How can an antibody hold a surface that mixes charged side chains, greasy patches and exposed backbone? Polar groups give up water as they enter an interface, and their new partners have to repay that cost. This is the problem posed by a site on FabG, the 3-oxoacyl-[acyl-carrier-protein] reductase of fatty acid synthesis.

The target sequence is: MQITSAAKPYPSGSIIMTASVAGLRANAGPTHYAASKAAVISLAQTCSYQLAGTGVRVNAICPGLIATNMTKHVYDMAELRGTQNKIGQLNPVQRGAVPDEVARVALFLGSDESSYVNGQAWAVCGGLSAGHPFVPDKTL

The starting antibody Fv is: VH: QVQLVQSGAEVKKPGSSVKVSCKASGYTSTNYYVSWVRQAPGQGLEWIGGIMSRKDKTNYNAKFQGRVTITVDKSTTTAYMELSSLRSEDTAVYFCAREDIYYDYPSPEVWGQGTTVTVSS VL: DIQMTQSPSSLSASVGDRVTITCKASQSIDDDLAWYQQKPGKAPKFLIYAASTRASGVPDRFSGSGSGTDFTLTISSLQPEDFATYFCQQLHSLPLTFGQGTKLEIK

Numbering runs sequentially along each chain. Every structure and binding outcome here comes from computation, with nothing measured. Each round is compared with the parent sequence, meaning the best design so far.

What does the heavy-chain swap D104V do in CDR-H3? Predicted binding is stronger, and the swap is kept. Valine gives up aspartate's hydrogen bonds to target S20 and the L65 backbone, but keeps the backbone bond to A28 and rests against A28, G64 and L65. Burying a charge here probably costs more than those bonds return.

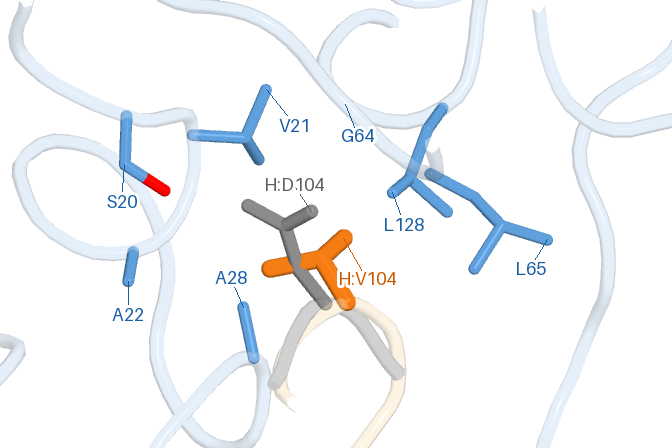
Heavy-chain D104V is shown with the old side chain gray, the new one orange, and target residues including S20, A28, G64 and L65 blue. These views use one predicted model apiece and draw its polar contacts as dashes; the discussion ignores those that don't recur across predictions.

How does heavy-chain N31Q+R54P, spanning CDR-H1 and CDR-H2, fare? It is predicted to be neutral, so the parent sequence stays. Position 31 loses its hydrogen bond to the target K86 backbone, and proline touches target D137 without arginine's salt bridge. Neither bond appears essential.

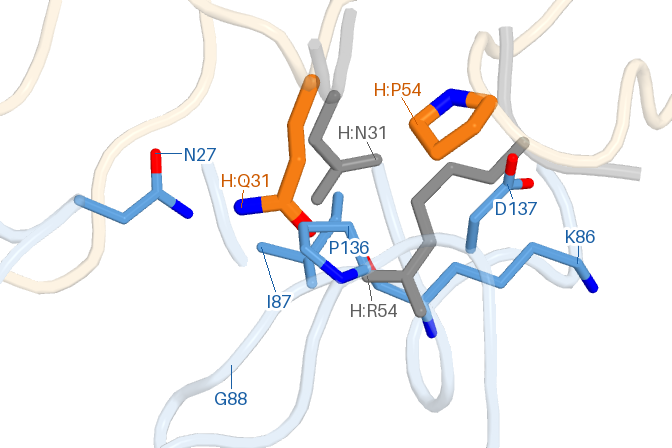
Heavy-chain N31Q+R54P is shown near target N27, K86 and D137.

What about heavy-chain K57S in CDR-H2? It ranks about the same and is set aside. Lysine lies against target T83, whereas serine meets K86, apparently an even trade.

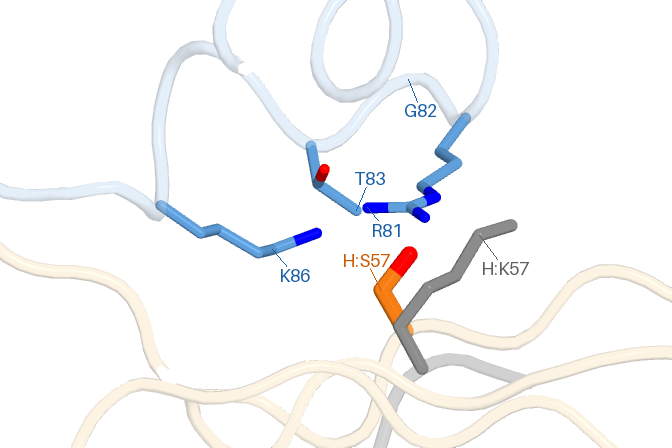
Heavy-chain K57S appears beside target T83 and K86.

What follows from heavy-chain R54F+P106D? The pair ranks worse. Phenylalanine touches target K86 and D137 but cannot form the salt bridge. In CDR-H3, position 106 keeps target M70 and loses T71, while hydrogen bonds from heavy-chain N31, Y103 and Y105 to the target backbone vanish. Proline may brace the loop, though neither swap is tested alone.

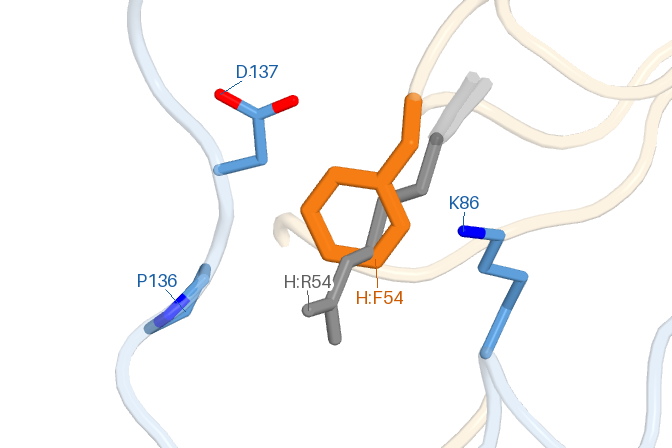
Heavy-chain R54F is drawn with target K86, P136 and D137.

Does heavy-chain K57H + light-chain L91S change anything? Predicted binding holds level, and neither swap is kept. Histidine retains target T83 and adds a hydrogen bond to the R81 backbone, while serine in CDR-L3 touches target M77 as leucine does. An added hydrogen bond need not improve a design.

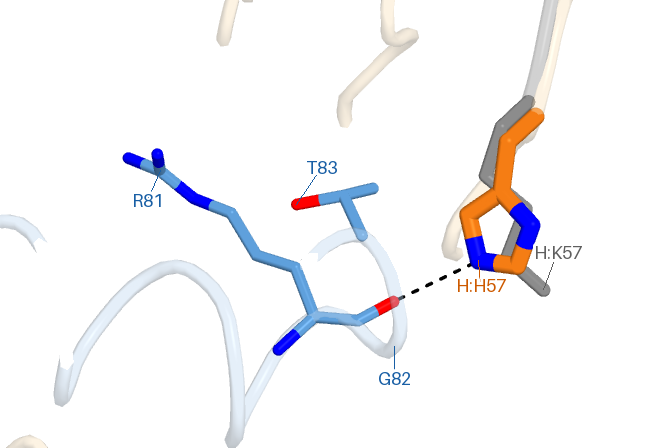
Heavy-chain K57H is shown with target R81, G82 and T83.

How does a large ring in CDR-H2, heavy-chain K55W, perform? It is predicted to be neutral and is left behind. Lysine contacts target K86, and tryptophan extends that to P136 and D137. The contacts do not explain why the wider reach earns nothing.

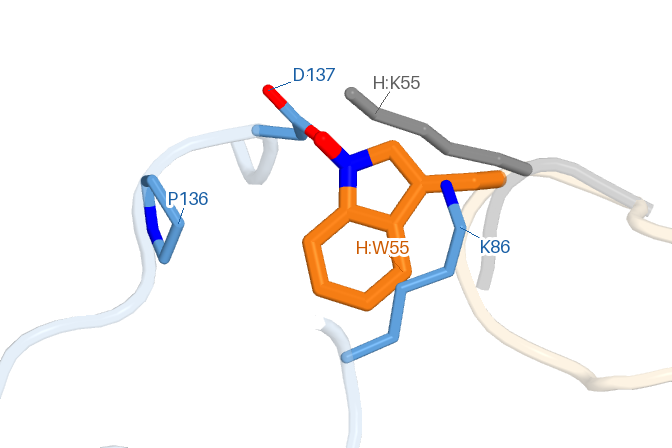
Heavy-chain K55W appears with target K86, P136 and D137.

And a ring in CDR-H3, heavy-chain E99F? This is expected to reduce affinity. Phenylalanine reaches target V74 and M77 but forfeits the salt bridge to R81. Heavy-chain N31 and N59 also lose hydrogen bonds to the target backbone, and heavy-chain M52 parts from target K86. Greasy contact seems a poor substitute for pairing the arginine's charge.

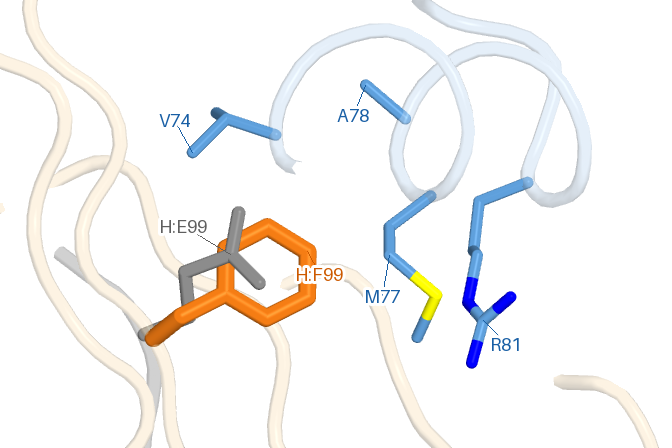
Heavy-chain E99F is drawn among target V74, M77 and R81.

What happens with heavy-chain Y103D, further along that loop? It is a predicted gain and joins the parent sequence. Aspartate keeps the backbone bond to target N27, sheds the ring's packing against N27 and G88, and adds a hydrogen bond to the Q89 backbone. A backbone NH suits a carboxylate, which may anchor the loop more precisely.

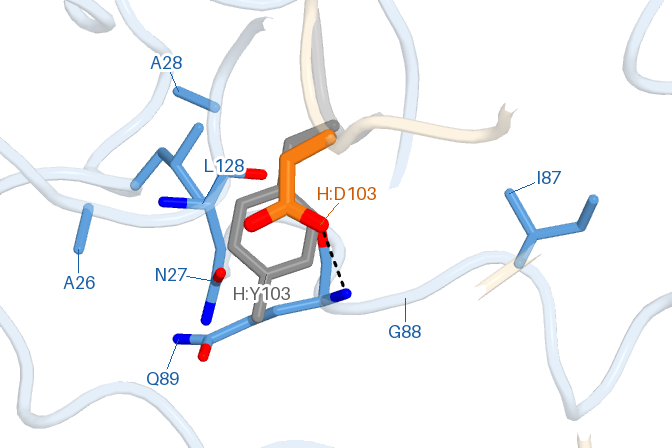
Heavy-chain Y103D is shown near target N27, A28, G88 and Q89.

Where does heavy-chain V104D + light-chain S93N land? It ranks far worse, although the contacts hardly change. Position 104 still meets target A28, G64 and L65, and position 93 in CDR-L3 only grazes target L80 either way. Given the first round, the restored charge is the likelier cause, but this pair cannot establish that.

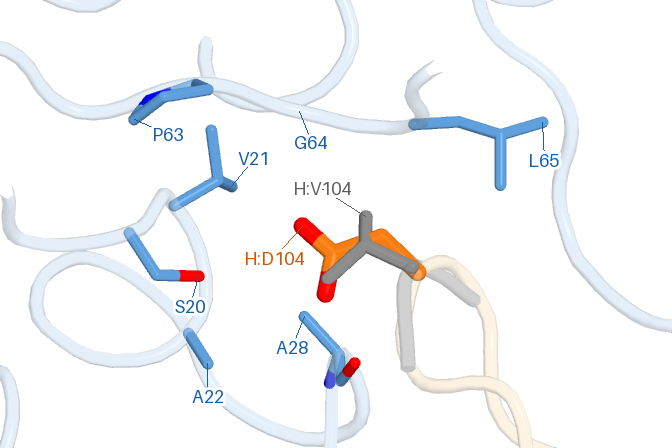
Heavy-chain V104D appears with target S20, A28, G64 and L65.

What comes of trimming CDR-H2 with heavy-chain M52A? Predicted binding is weaker. Methionine lies across target T83 and K86, while alanine scarcely reaches T83. The longer side chain probably matters because it covers the nonpolar parts of these polar residues.

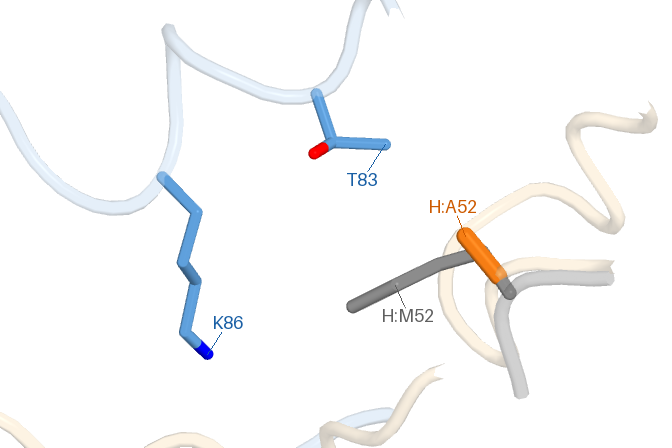
Heavy-chain M52A is drawn beside target T83 and K86.

How do two added acids, heavy-chain S35D+Y105E, fare? They are predicted to be beneficial, and both are carried forward. In CDR-H1, serine's faint contact with target R81 becomes a salt bridge. In CDR-H3, glutamate loses tyrosine's contact with target G29, keeps the A28 backbone bond and the packing against P30 and Y33, and adds a hydrogen bond to target Y33. Nearby packing shifts too. Each acid finds a plausible partner, so neither can claim the gain alone.

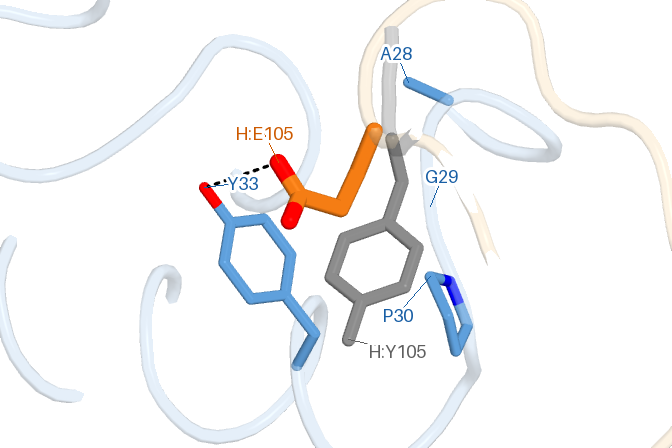
Heavy-chain Y105E is shown with target A28, G29, P30 and Y33.

What does heavy-chain N59E+V104I bring? The result is a large predicted loss. In CDR-H2, glutamate loses asparagine's hydrogen bond to the target R81 backbone, and heavy-chain Y33 separates from target T83. Isoleucine adds contact with target V21 and L65. The missing bond, crowding at 104, or both could be responsible.

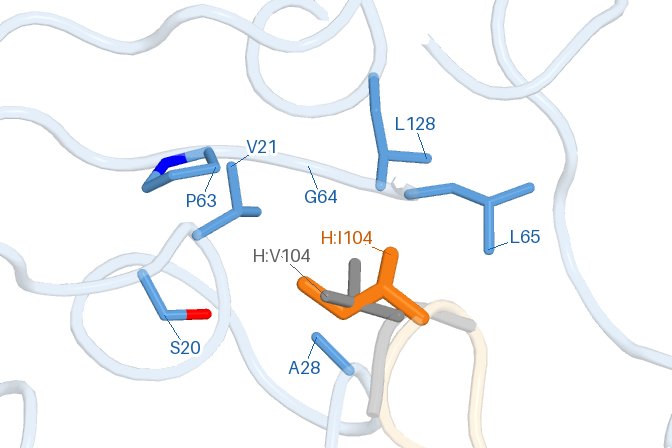
Heavy-chain V104I appears among target V21, A28, G64 and L65.

What if heavy-chain D56N removes a charge from CDR-H2? The ranking barely moves, and the parent sequence stands. Aspartate's salt bridge to target K86 disappears, and asparagine makes no lasting contact. Perhaps water serves that lysine about as well.

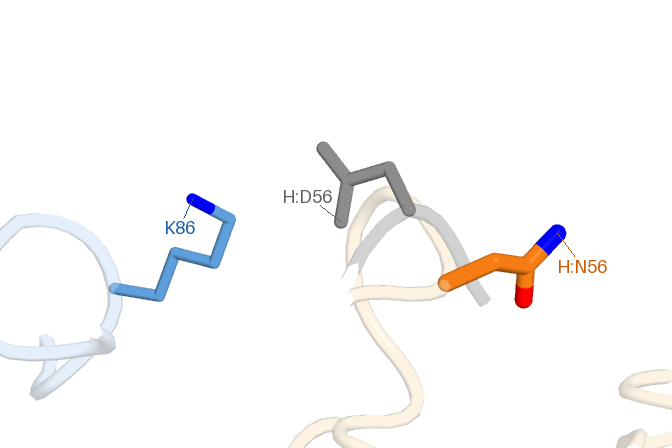
Heavy-chain D56N is drawn with target K86.

How does heavy-chain Y33Q in CDR-H1 turn out? It is predicted to be deleterious. Tyrosine lies against target R81 and T83, while glutamine touches only R81 and hydrogen-bonds to it. Meanwhile, heavy-chain E99 and N59 lose their bonds to that residue, suggesting that the ring holds the arginine in place for its other partners.

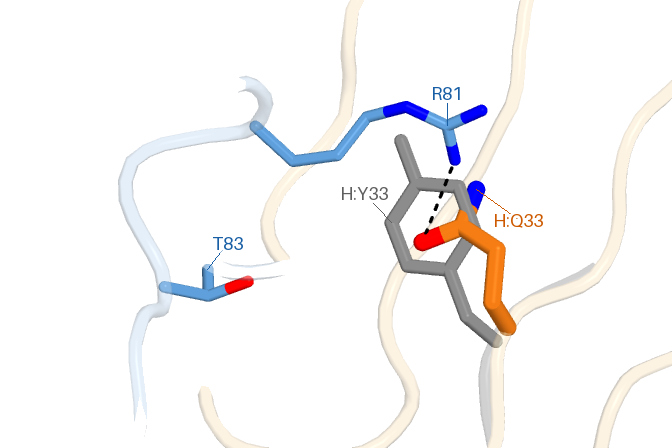
Heavy-chain Y33Q is shown beside target R81 and T83.

Does the framework swap light-chain Y49F matter? Expected affinity is essentially unchanged, and tyrosine stays. Phenylalanine loses the hydrogen bond to the target M70 backbone but still covers N69, M70 and H73, so the hydroxyl seems dispensable.

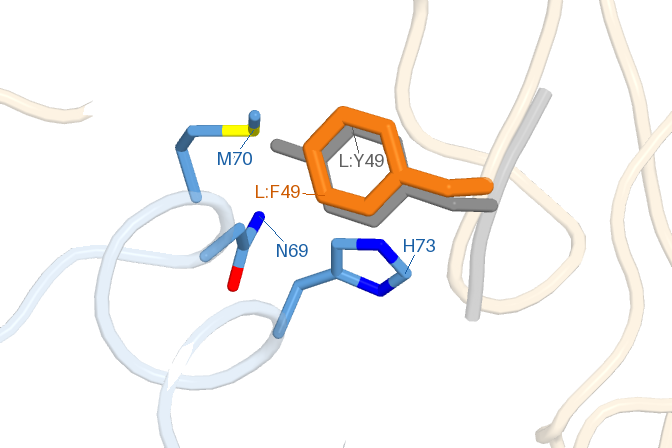
Light-chain Y49F appears with target N69, M70 and H73.

What does heavy-chain V104D do by itself? Predicted binding is far weaker. Aspartate keeps valine's contacts with target A28 and G64, touches L65 and regains the S20 hydrogen bond, while heavy-chain Y102 loses target N27. This time the loss belongs to one swap, supporting the inference that the charge is costly to bury here.

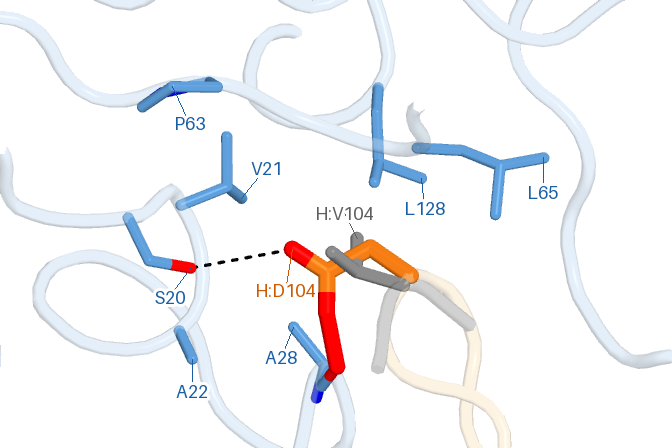
Heavy-chain V104D is drawn near target S20, V21, A28 and L65.

The best design carries heavy-chain S35D+Y103D+D104V+Y105E. It ranks far better than the start, and its interface is predicted with moderate confidence.

Its sequence is: VH: QVQLVQSGAEVKKPGSSVKVSCKASGYTSTNYYVDWVRQAPGQGLEWIGGIMSRKDKTNYNAKFQGRVTITVDKSTTTAYMELSSLRSEDTAVYFCAREDIYDVEPSPEVWGQGTTVTVSS VL: DIQMTQSPSSLSASVGDRVTITCKASQSIDDDLAWYQQKPGKAPKFLIYAASTRASGVPDRFSGSGSGTDFTLTISSLQPEDFATYFCQQLHSLPLTFGQGTKLEIK

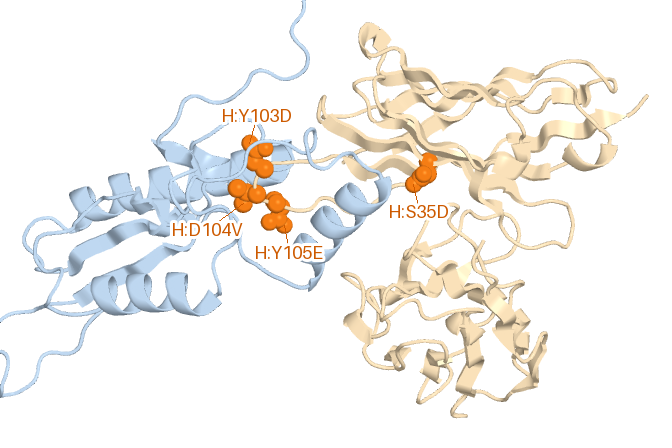
The whole final complex shows the target in pale blue and the binder in pale orange, with side chains that differ from the start as orange spheres.

So what does this target want? The predictions favor a CDR-H3 that pairs its backbone with target N27 and A28 and places a compact, nonpolar valine at heavy-chain 104. On either side they favor acids with hydrogen-bond partners: aspartate at 103 for the target Q89 backbone, and glutamate at 105 for target Y33. Around target R81 they favor the heavy-chain Y33 ring and the acids E99 and D35, although D35 and E105 are supported only as a pair. Heavy-chain 52 does better with methionine's long nonpolar reach across target T83 and K86.

The predictions argue against aspartate at heavy-chain 104, shrinking M52, or disturbing the partners of target R81. They also suggest keeping heavy-chain N59 and P106 and avoiding extra bulk at 104, on the less certain evidence of paired swaps. Heavy-chain 31 and 54 through 57 and light-chain 49 and 91 each tolerate at least one substitution. Across this site, matching a side chain to its surroundings appears to count for more than adding contacts.